Mutating a minibinder against Cronobacter dublinensis HycA

The starting design is a 69-residue minibinder modelled against the formate hydrogenlyase regulator HycA from Cronobacter dublinensis. Nothing here is measured in a lab: the structures and the effects of mutations are all computed.

Target sequence: MILSELSQKAEFIADRHRCLQAHWHTYCNTLVQAITLSRQKLHHSLGCEPQNGLCFFLFEHFAIRVEQAEGFNCRTINYLIARRDGRDETLLATAQLDTQGRLDGAVDIRDREKVLAHYLDHIGAVYDGLYDAVQHDAPLRISDILAARDASSH

Starting binder: NNVLEEFTDEELIIYAKYVANQAKQAIKEGSPFAKEYIELLIQILRELIERKDYEKAKEVKEMILEVIQ

The predicted pose of the binder on its target:
Amino acid sequence: MILSELSQKAEFIADRHRCLQAHWHTYCNTLVQAITLSRQKLHHSLGCEPQNGLCFFLFEHFAIRVEQAEGFNCRTINYLIARRDGRDETLLATAQLDTQGRLDGAVDIRDREKVLAHYLDHIGAVYDGLYDAVQHDAPLRISDILAARDASSH
Amino acid sequence: NNVLEEFTDEELIIYAKYVANQAKQAIKEGSPFAKEYIELLIQILRELIERKDYEKAKEVKEMILEVIQ
């Protein structure tokens, strides 16, 4: 193997890594814009501390996290629910961010309205669980949110 | 560009805080994305100046200075 052959491979790997990170930053920026505009309707408030991804607080008691899954060249986005202090963190859903800047092969990460709709689909079980608990005067458990989660994703 | 026009002055500050944090993280990591976040902060600053909200514009200017020092 000669240096020029290895260099061509290294450049391809570096370019693909940079493109993935550019798409991730674009997605996060698009979603933060959408949530900033919709925050009062959603009862979301923006967190500003995570080293990886996004954090939104909900009703002063919960945090929704959106993060890039660990692993080199990993295209998975994780949606998590936790208590506001970070305890009981649990995976709600995942999505795939493809090499062409689409979520799950369909949603352009630059389309703010569709990115918001996709996000709401992935975290909607939180609201379903909260609504049901409040309607029945019951405390909310993470298991109630998980039970409400859409099982049609595979 | 046109998304900044949709924000209230308070929302511009919320968004600027997020963008400033991303710029700081990108600088710490040596990431090429730092420049893009700094440019976005400058766009937010310009928008607040155009609206004549000089108190909030000063707040964003201070964020920019913290990022680049």

The binder lies along a target helix. From its N-terminal loop, V3 and F7 meet target Q33, F7 also reaches target L37, and E6 forms a salt bridge with target R112. On its first helix, E11 pairs with target R39, I14 lies against target R39 and L46, Y15 hydrogen-bonds to target Q33, and Y18 covers target V32 and L54. On its second helix, F33 rests on target Q21, A22 and H25, and Y37 hydrogen-bonds to that histidine. Each step mutates the template, meaning the best design so far.

Step 1. With E6K+F7Y, predicted affinity falls. Binder K6 puts a positive charge beside target R112, where glutamate made a salt bridge. Binder Y7 keeps the contact with target L37, adds T36 and hydrogen-bonds to the backbone of Q33. Charge repulsion is a plausible cause, though the tyrosine may also contribute. The starting design remains the template.

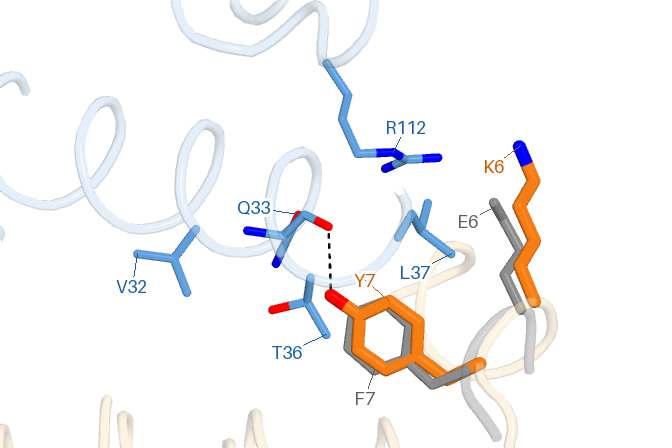
E6K and F7Y near target Q33, T36, L37 and R112, with old side chains in gray, new ones in orange and target residues in blue. Dashes in these pictures mark polar contacts in a single prediction; the text follows the consensus of the predictions, so the two can differ.

Step 2. E6Q+I14V has a negative predicted effect. Neutral Q6 on the binder gives up the salt bridge and only grazes target L37 and R112. Binder V14, one carbon shorter than isoleucine, loses target R39 and scarcely reaches L46. Either loss could explain the result, and neither mutation is kept.

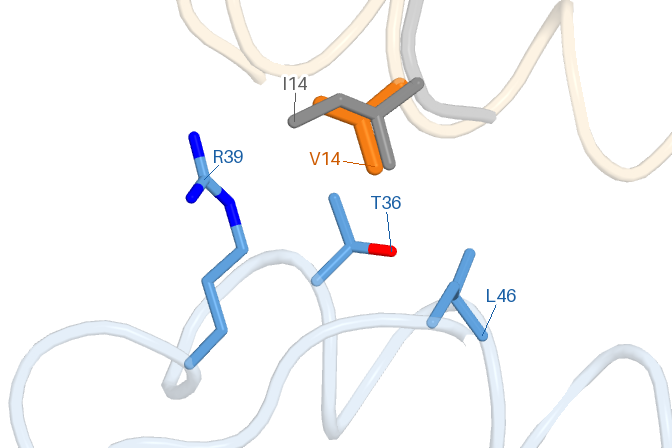
I14V beside target T36, R39 and L46.

Step 3. The modelled interface improves with Y18W+Q25Y. On the binder's first helix, W18 keeps target V32 and L54 and extends over C28, N29 and L46. Binder Y25 lies along target loop residues P50, Q51 and N52, where glutamine made only glancing contact. Binder N21 now meets target P50, and binder Q22 hydrogen-bonds to the backbone of target Q51. The larger rings probably cover a hydrophobic patch and the adjoining loop more fully. Both enter the template.

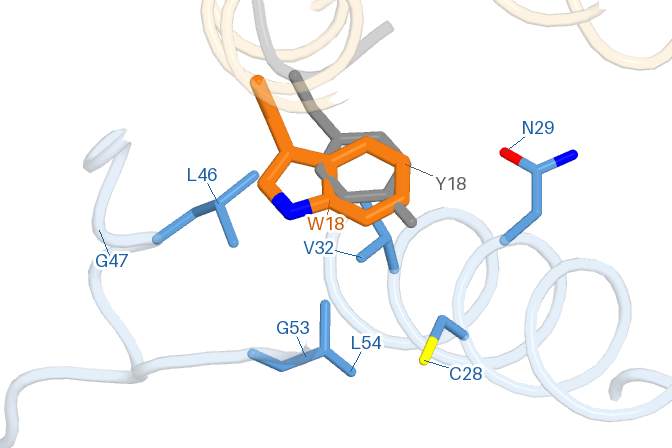
Y18W among target C28, N29, V32, L46 and L54.

Step 4. V3I+F7H is expected to hurt badly. In the binder's loop, I3 trades target Q33 for R112, while H7 stays against target Q33 and L37 and hydrogen-bonds to T36 and the Q33 backbone. Binder Y15 gains target N29, but binder E11 loses target R39 and binder N21 loses target P50. The new hydrogen bonds may be a poor exchange for phenylalanine's nonpolar ring, or either mutation may unsettle its neighbors. Both are dropped.

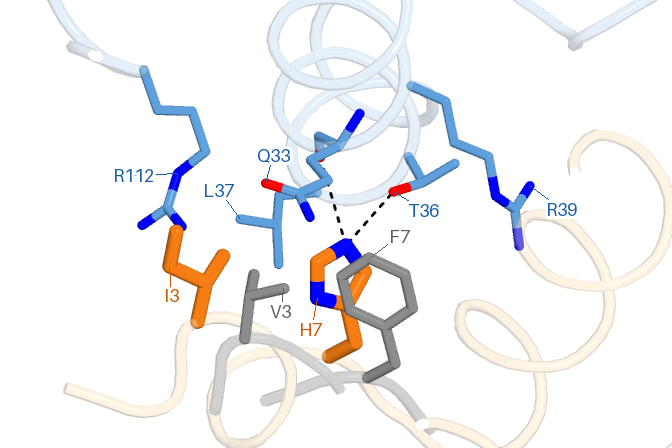
V3I and F7H near target Q33, T36, L37 and R112.

Step 5. Predicted affinity rises with E11D+L40N. The shorter D11 on the binder keeps the salt bridge to target R39 and the contact with T36, though it no longer lies along the arginine. Binder N40, on the second helix, only brushes target N29, as leucine did, and binder V3 leaves target Q33. These contacts do not explain the gain. The pair is carried forward.

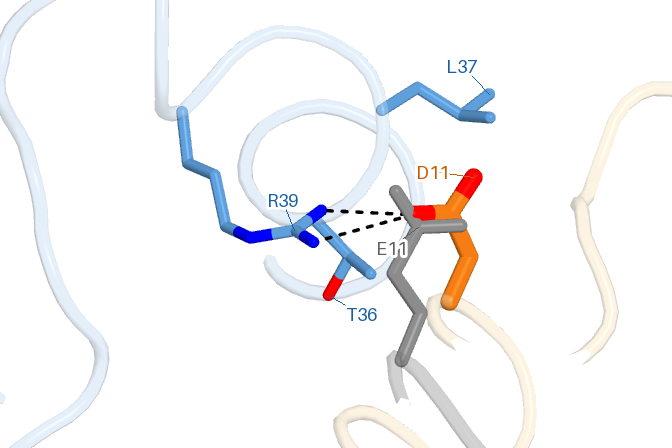
E11D beside target T36, L37 and R39.

Step 6. Under Y15L+N21R+F33T, the modelled interface deteriorates sharply. Binder L15 touches target V32, Q33 and T36 but cannot make tyrosine's hydrogen bonds to N29 and Q33. Binder R21 stays against target E49 without asparagine's hydrogen bond. The small binder T33 retains target H25 but loses Q21 and A22. Lost hydrogen bonds and lost aromatic surface may both contribute. The template stands.

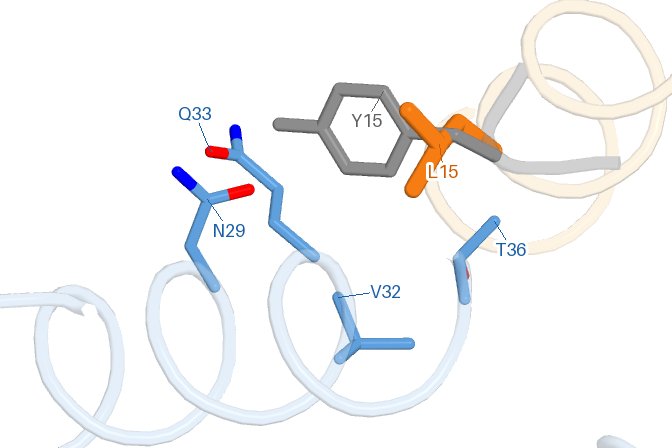
Y15L facing target N29, V32, Q33 and T36.

Step 7. The predicted effect of V19S+K28R+P32E is positive. Binder positions 19 and 28 make no lasting contact with the target before or after. Binder E32, on the second helix, forms a salt bridge with target R18, where proline had no partner. Binder V3 also gains target R112, and binder N40 hydrogen-bonds to target N29. The new charge pair is an attractive explanation, but it is not tested alone. All three join the template.

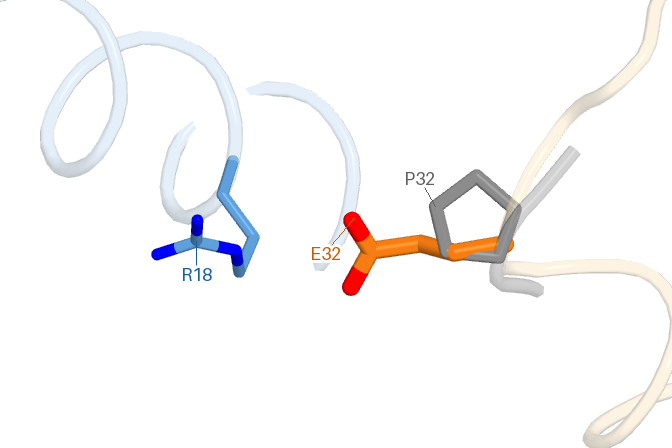
P32E next to target R18.

Step 8. Y25M+F33L brings a large fall in predicted affinity. Binder M25 keeps only Q51 of the target loop, and binder L33 keeps only target H25. Binder N21 and Q22 lose contacts with the loop as well. Both replacements are hydrophobic, which suggests that shape matters at one or both sites. Neither is retained.

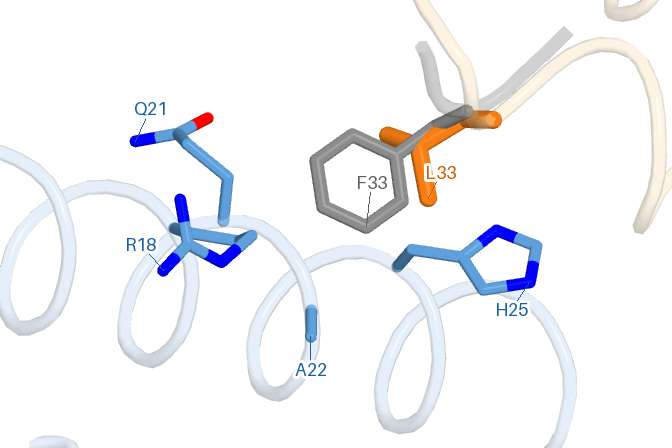
F33L near target R18, Q21, A22 and H25.

Step 9. K17E+Q22L+Y37F has a strongly negative predicted effect. Binder E17 meets target L46, where lysine hardly reached C48. Binder L22 exchanges the hydrogen bond to the target Q51 backbone for contact with C28 and L54. Binder F37 still touches target H25 but lacks the hydroxyl that bonded to it. The whole binder settles differently, with W18 reaching target F56 and I14 leaving target L46. The lost hydrogen bonds may have helped set its position. The template is unchanged.

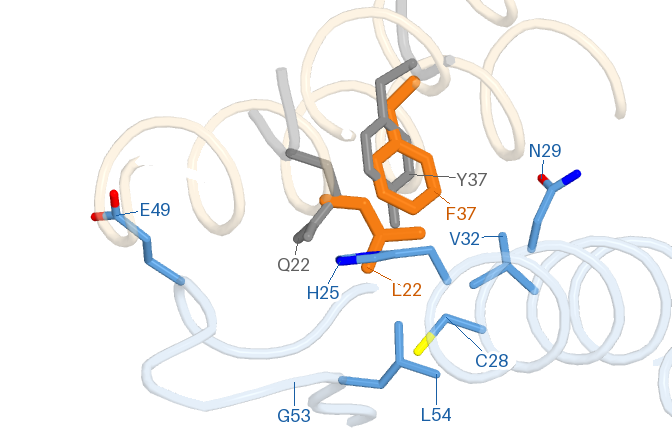
Q22L and Y37F near target H25, C28 and L54.

Step 10. E6Q+Y25F leaves predicted affinity about level. Binder F25 covers target P50, Q51 and N52 as tyrosine did, so the hydroxyl seems unnecessary. Binder Q6 again gives up the salt bridge to target R112, this time with no evident cost. That points toward I14V as the problem in step 2, although the template has changed since. The mutations are not adopted.

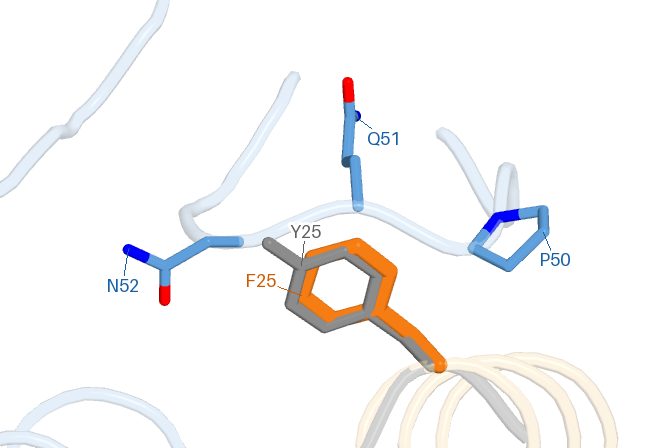
Y25F against target P50, Q51 and N52.

Step 11. With Y15R+Y25H+F33W, the modelled interface deteriorates severely. Binder R15 touches target Q33 and T36 but loses V32 and the hydrogen bonds to N29 and Q33. The histidine at binder position 25 no longer reaches target N52. Binder W33 meets target A22 and H25 but not Q21, and the neighboring binder E32 stops lying against target R18. An aromatic ring alone evidently does not reproduce phenylalanine's fit, though the damage may come from any of the three. All are discarded.

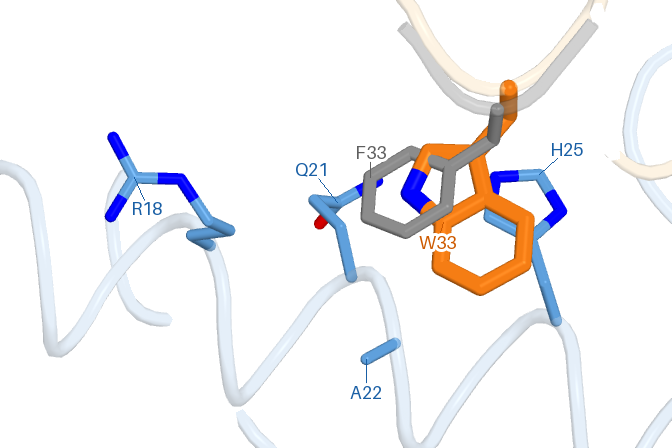
F33W near target R18, Q21, A22 and H25.

Step 12. Predicted affinity falls steeply with W18M+Y37N. Binder M18 keeps target N29, V32 and L54 but leaves C28 and L46. Binder N37 is barely within reach of target H25 and makes no hydrogen bond to it. Binder N21 also loses its bond to the target C48 backbone and its contact with P50. The smaller side chains probably leave both helices less well seated. The template stays.

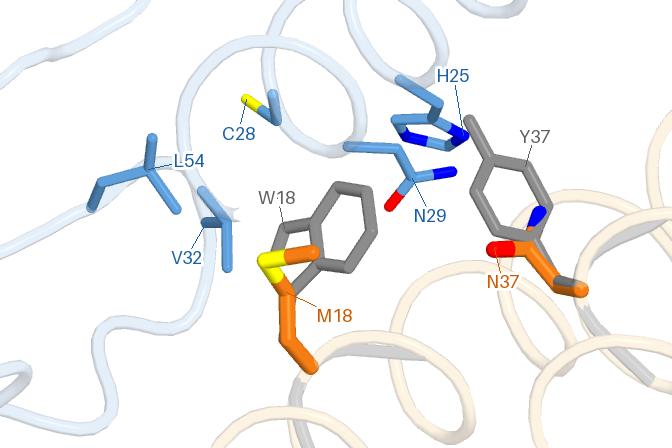
W18M and Y37N near target H25, C28, V32 and L54, with the old binder overlaid on the new pose.

Step 13. W18I+E32Y is expected to hurt greatly. Binder I18 touches target V32, L46 and F56 but gives up C28, N29 and L54. Binder Y32 finds no stable partner in place of the salt bridge to target R18, and binder Y15 loses its hydrogen bond to target N29. Like methionine, isoleucine seems too small for the patch tryptophan spans, although the lost charge pair may share the blame. Neither mutation is kept.

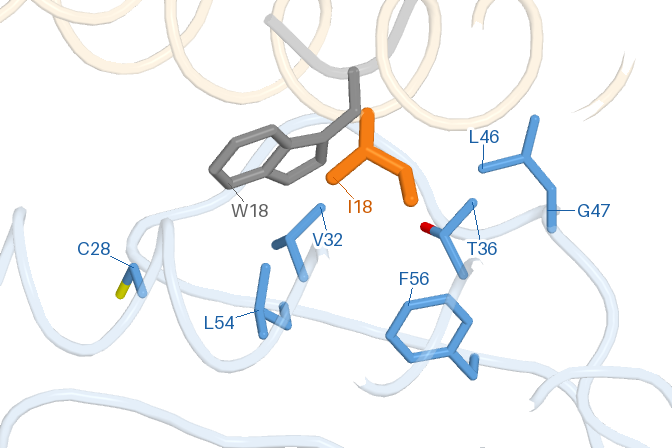
W18I among target C28, V32, L46, L54 and F56.

Step 14. The predicted effect of D9N+L45R+R46K is neutral. Binder position 9 is on the first helix, 45 and 46 are on the second, and none engages the target before or after. Their distance from the interface probably explains why the changes in charge are tolerated. The template carries on without them.

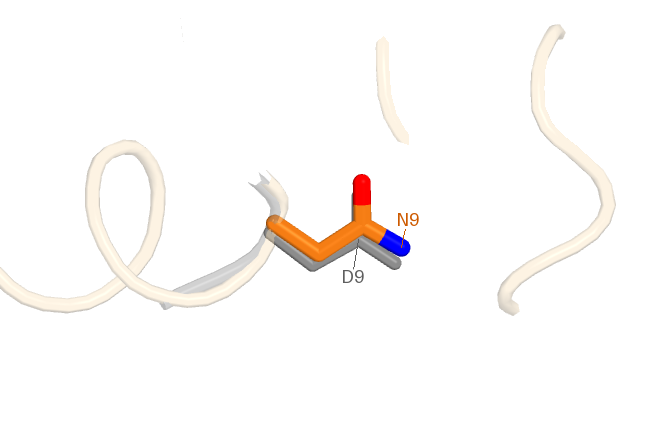
D9N on the binder, with no target residue near enough to be drawn.

Step 15. With D11G+N21A, the modelled interface holds roughly steady. Binder G11 loses the salt bridge to target R39 and most of the contact with T36, which binder I14 now touches. Binder A21 still fits against target C48 and P50, without the hydrogen bond to the C48 backbone. Both polar interactions therefore look dispensable in this template, which is left as it is.

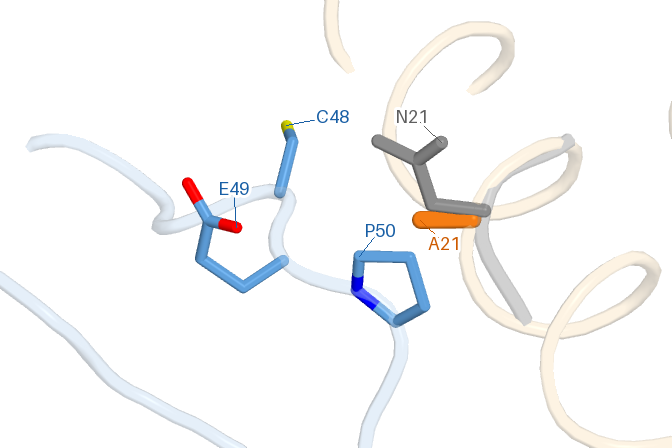
N21A beside target C48, E49 and P50.

Step 16. F33I+Y37K sends predicted affinity far down. On the binder's second helix, I33 keeps target H25 but loses Q21 and A22, while K37 only skims target H25 and N29. Binder N21 loses contacts with the target loop, and new hydrogen bonds from binder V3 and Q22 do not make up the difference. Removing both rings around target H25 probably weakens this end of the interface. The pair is dropped.

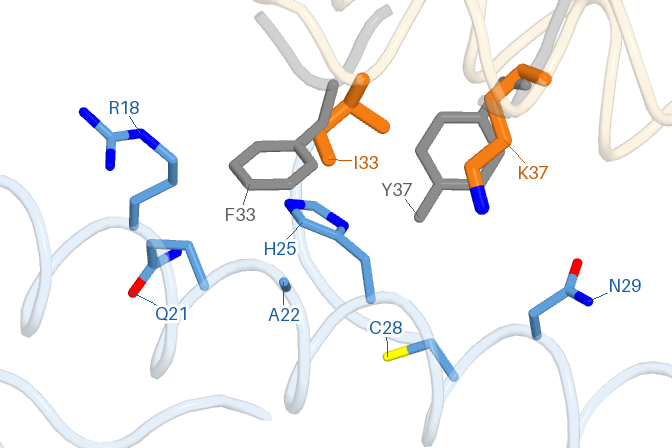
F33I and Y37K near target Q21, A22, H25 and N29.

Step 17. The modelled interface deteriorates markedly with N21L+F33M. Binder L21 has no persistent target contact, whereas asparagine and alanine both sat against target C48 and P50. Binder Q22 loses its bond to target Q51, and binder Y25 loses target N52. Binder M33 reaches target A22 and H25 but misses Q21. Leucine may fit poorly beside the loop, and methionine may be an incomplete substitute for the ring. Neither is carried forward.

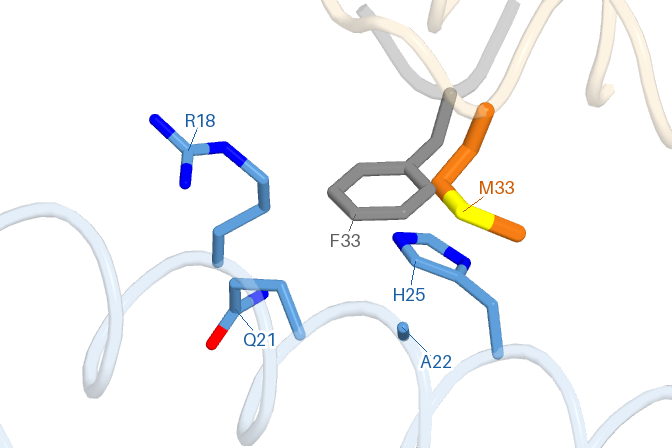
F33M near target R18, Q21, A22 and H25.

Step 18. For Y25W+E32K+F33L, the predicted effect is strongly negative. Binder W25 preserves the contacts with target P50, Q51 and N52 and adds target H25. Binder K32, now carrying the same charge as target R18, loses the salt bridge, and binder L33 again holds only target H25. The second-helix losses are the likelier cause, so tryptophan's own effect remains unknown. The template is retained.

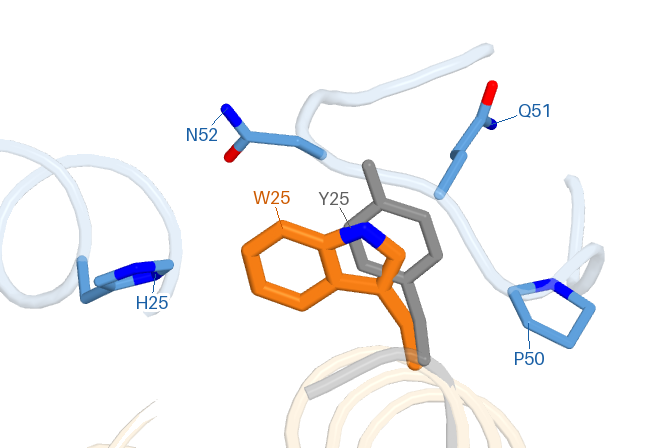
Y25W against target H25, P50, Q51 and N52.

Step 19. D11E+Y25R lowers predicted affinity. Binder E11 keeps the contact with target T36 and the salt bridge to R39. Binder R25 still spans target P50, Q51 and N52 and adds a hydrogen bond to the Q51 backbone. The contacts do not account for the decline. A flexible, charged chain may suit the loop less than a ring, but the pair also undoes part of step 5. Both are set aside.

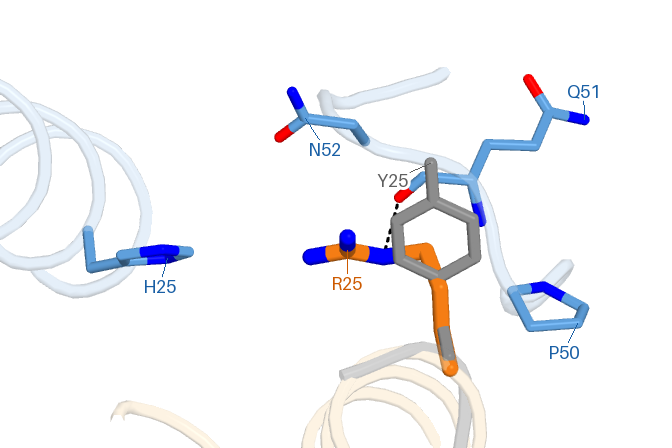
Y25R against target H25, P50, Q51 and N52.

The best design is the template from step 7, carrying E11D+Y18W+V19S+Q25Y+K28R+P32E+L40N. Its modelled interface is confidently predicted and far better than that of the start.

Final binder: NNVLEEFTDEDLIIYAKWSANQAKYAIREGSEFAKEYIENLIQILRELIERKDYEKAKEVKEMILEVIQ

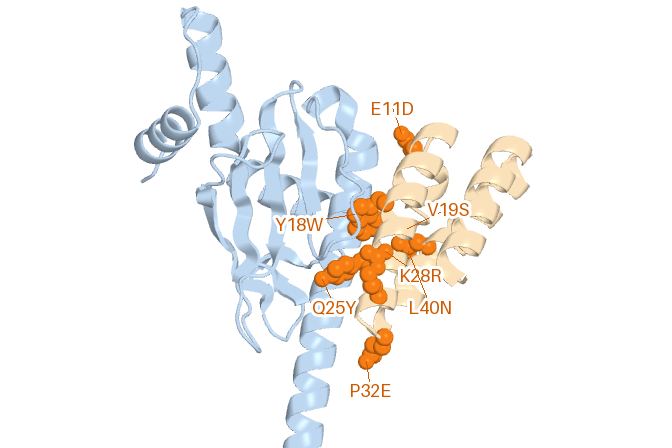
The final complex, with the target in pale blue, the binder in pale orange and side chains that differ from the start as orange spheres.

Since every step combines mutations, preferences at single positions are inferences. The predictions favor a binder that lays aromatic rings along the target helix and its neighboring loop. Binder position 18 suits tryptophan, spanning target C28, N29, V32, L46 and L54. Position 25 suits tyrosine or phenylalanine against target P50, Q51 and N52. Position 33 suits phenylalanine over target Q21, A22 and H25: every replacement loses Q21 and belongs to a far worse design. Tyrosines at binder positions 15 and 37 supply both rings and hydrogen bonds, the first to target N29 and Q33 and the second to target H25.

Around this core, the predictions favor keeping binder F7 against target Q33, T36 and L37, binder I14 against target L46, and binder Q22 bonded to the target loop. A small residue, asparagine or alanine, fits binder position 21. Acidic residues complement the target's arginines, and binder E32 opposite target R18 appears more useful than the salt bridges at binder positions 6 and 11, which can be lost with little predicted change. The modelled results argue against positive charge facing target R18 or R112, bulky side chains at binder position 21, and replacing the interface rings with smaller or more flexible side chains, even hydrophobic ones.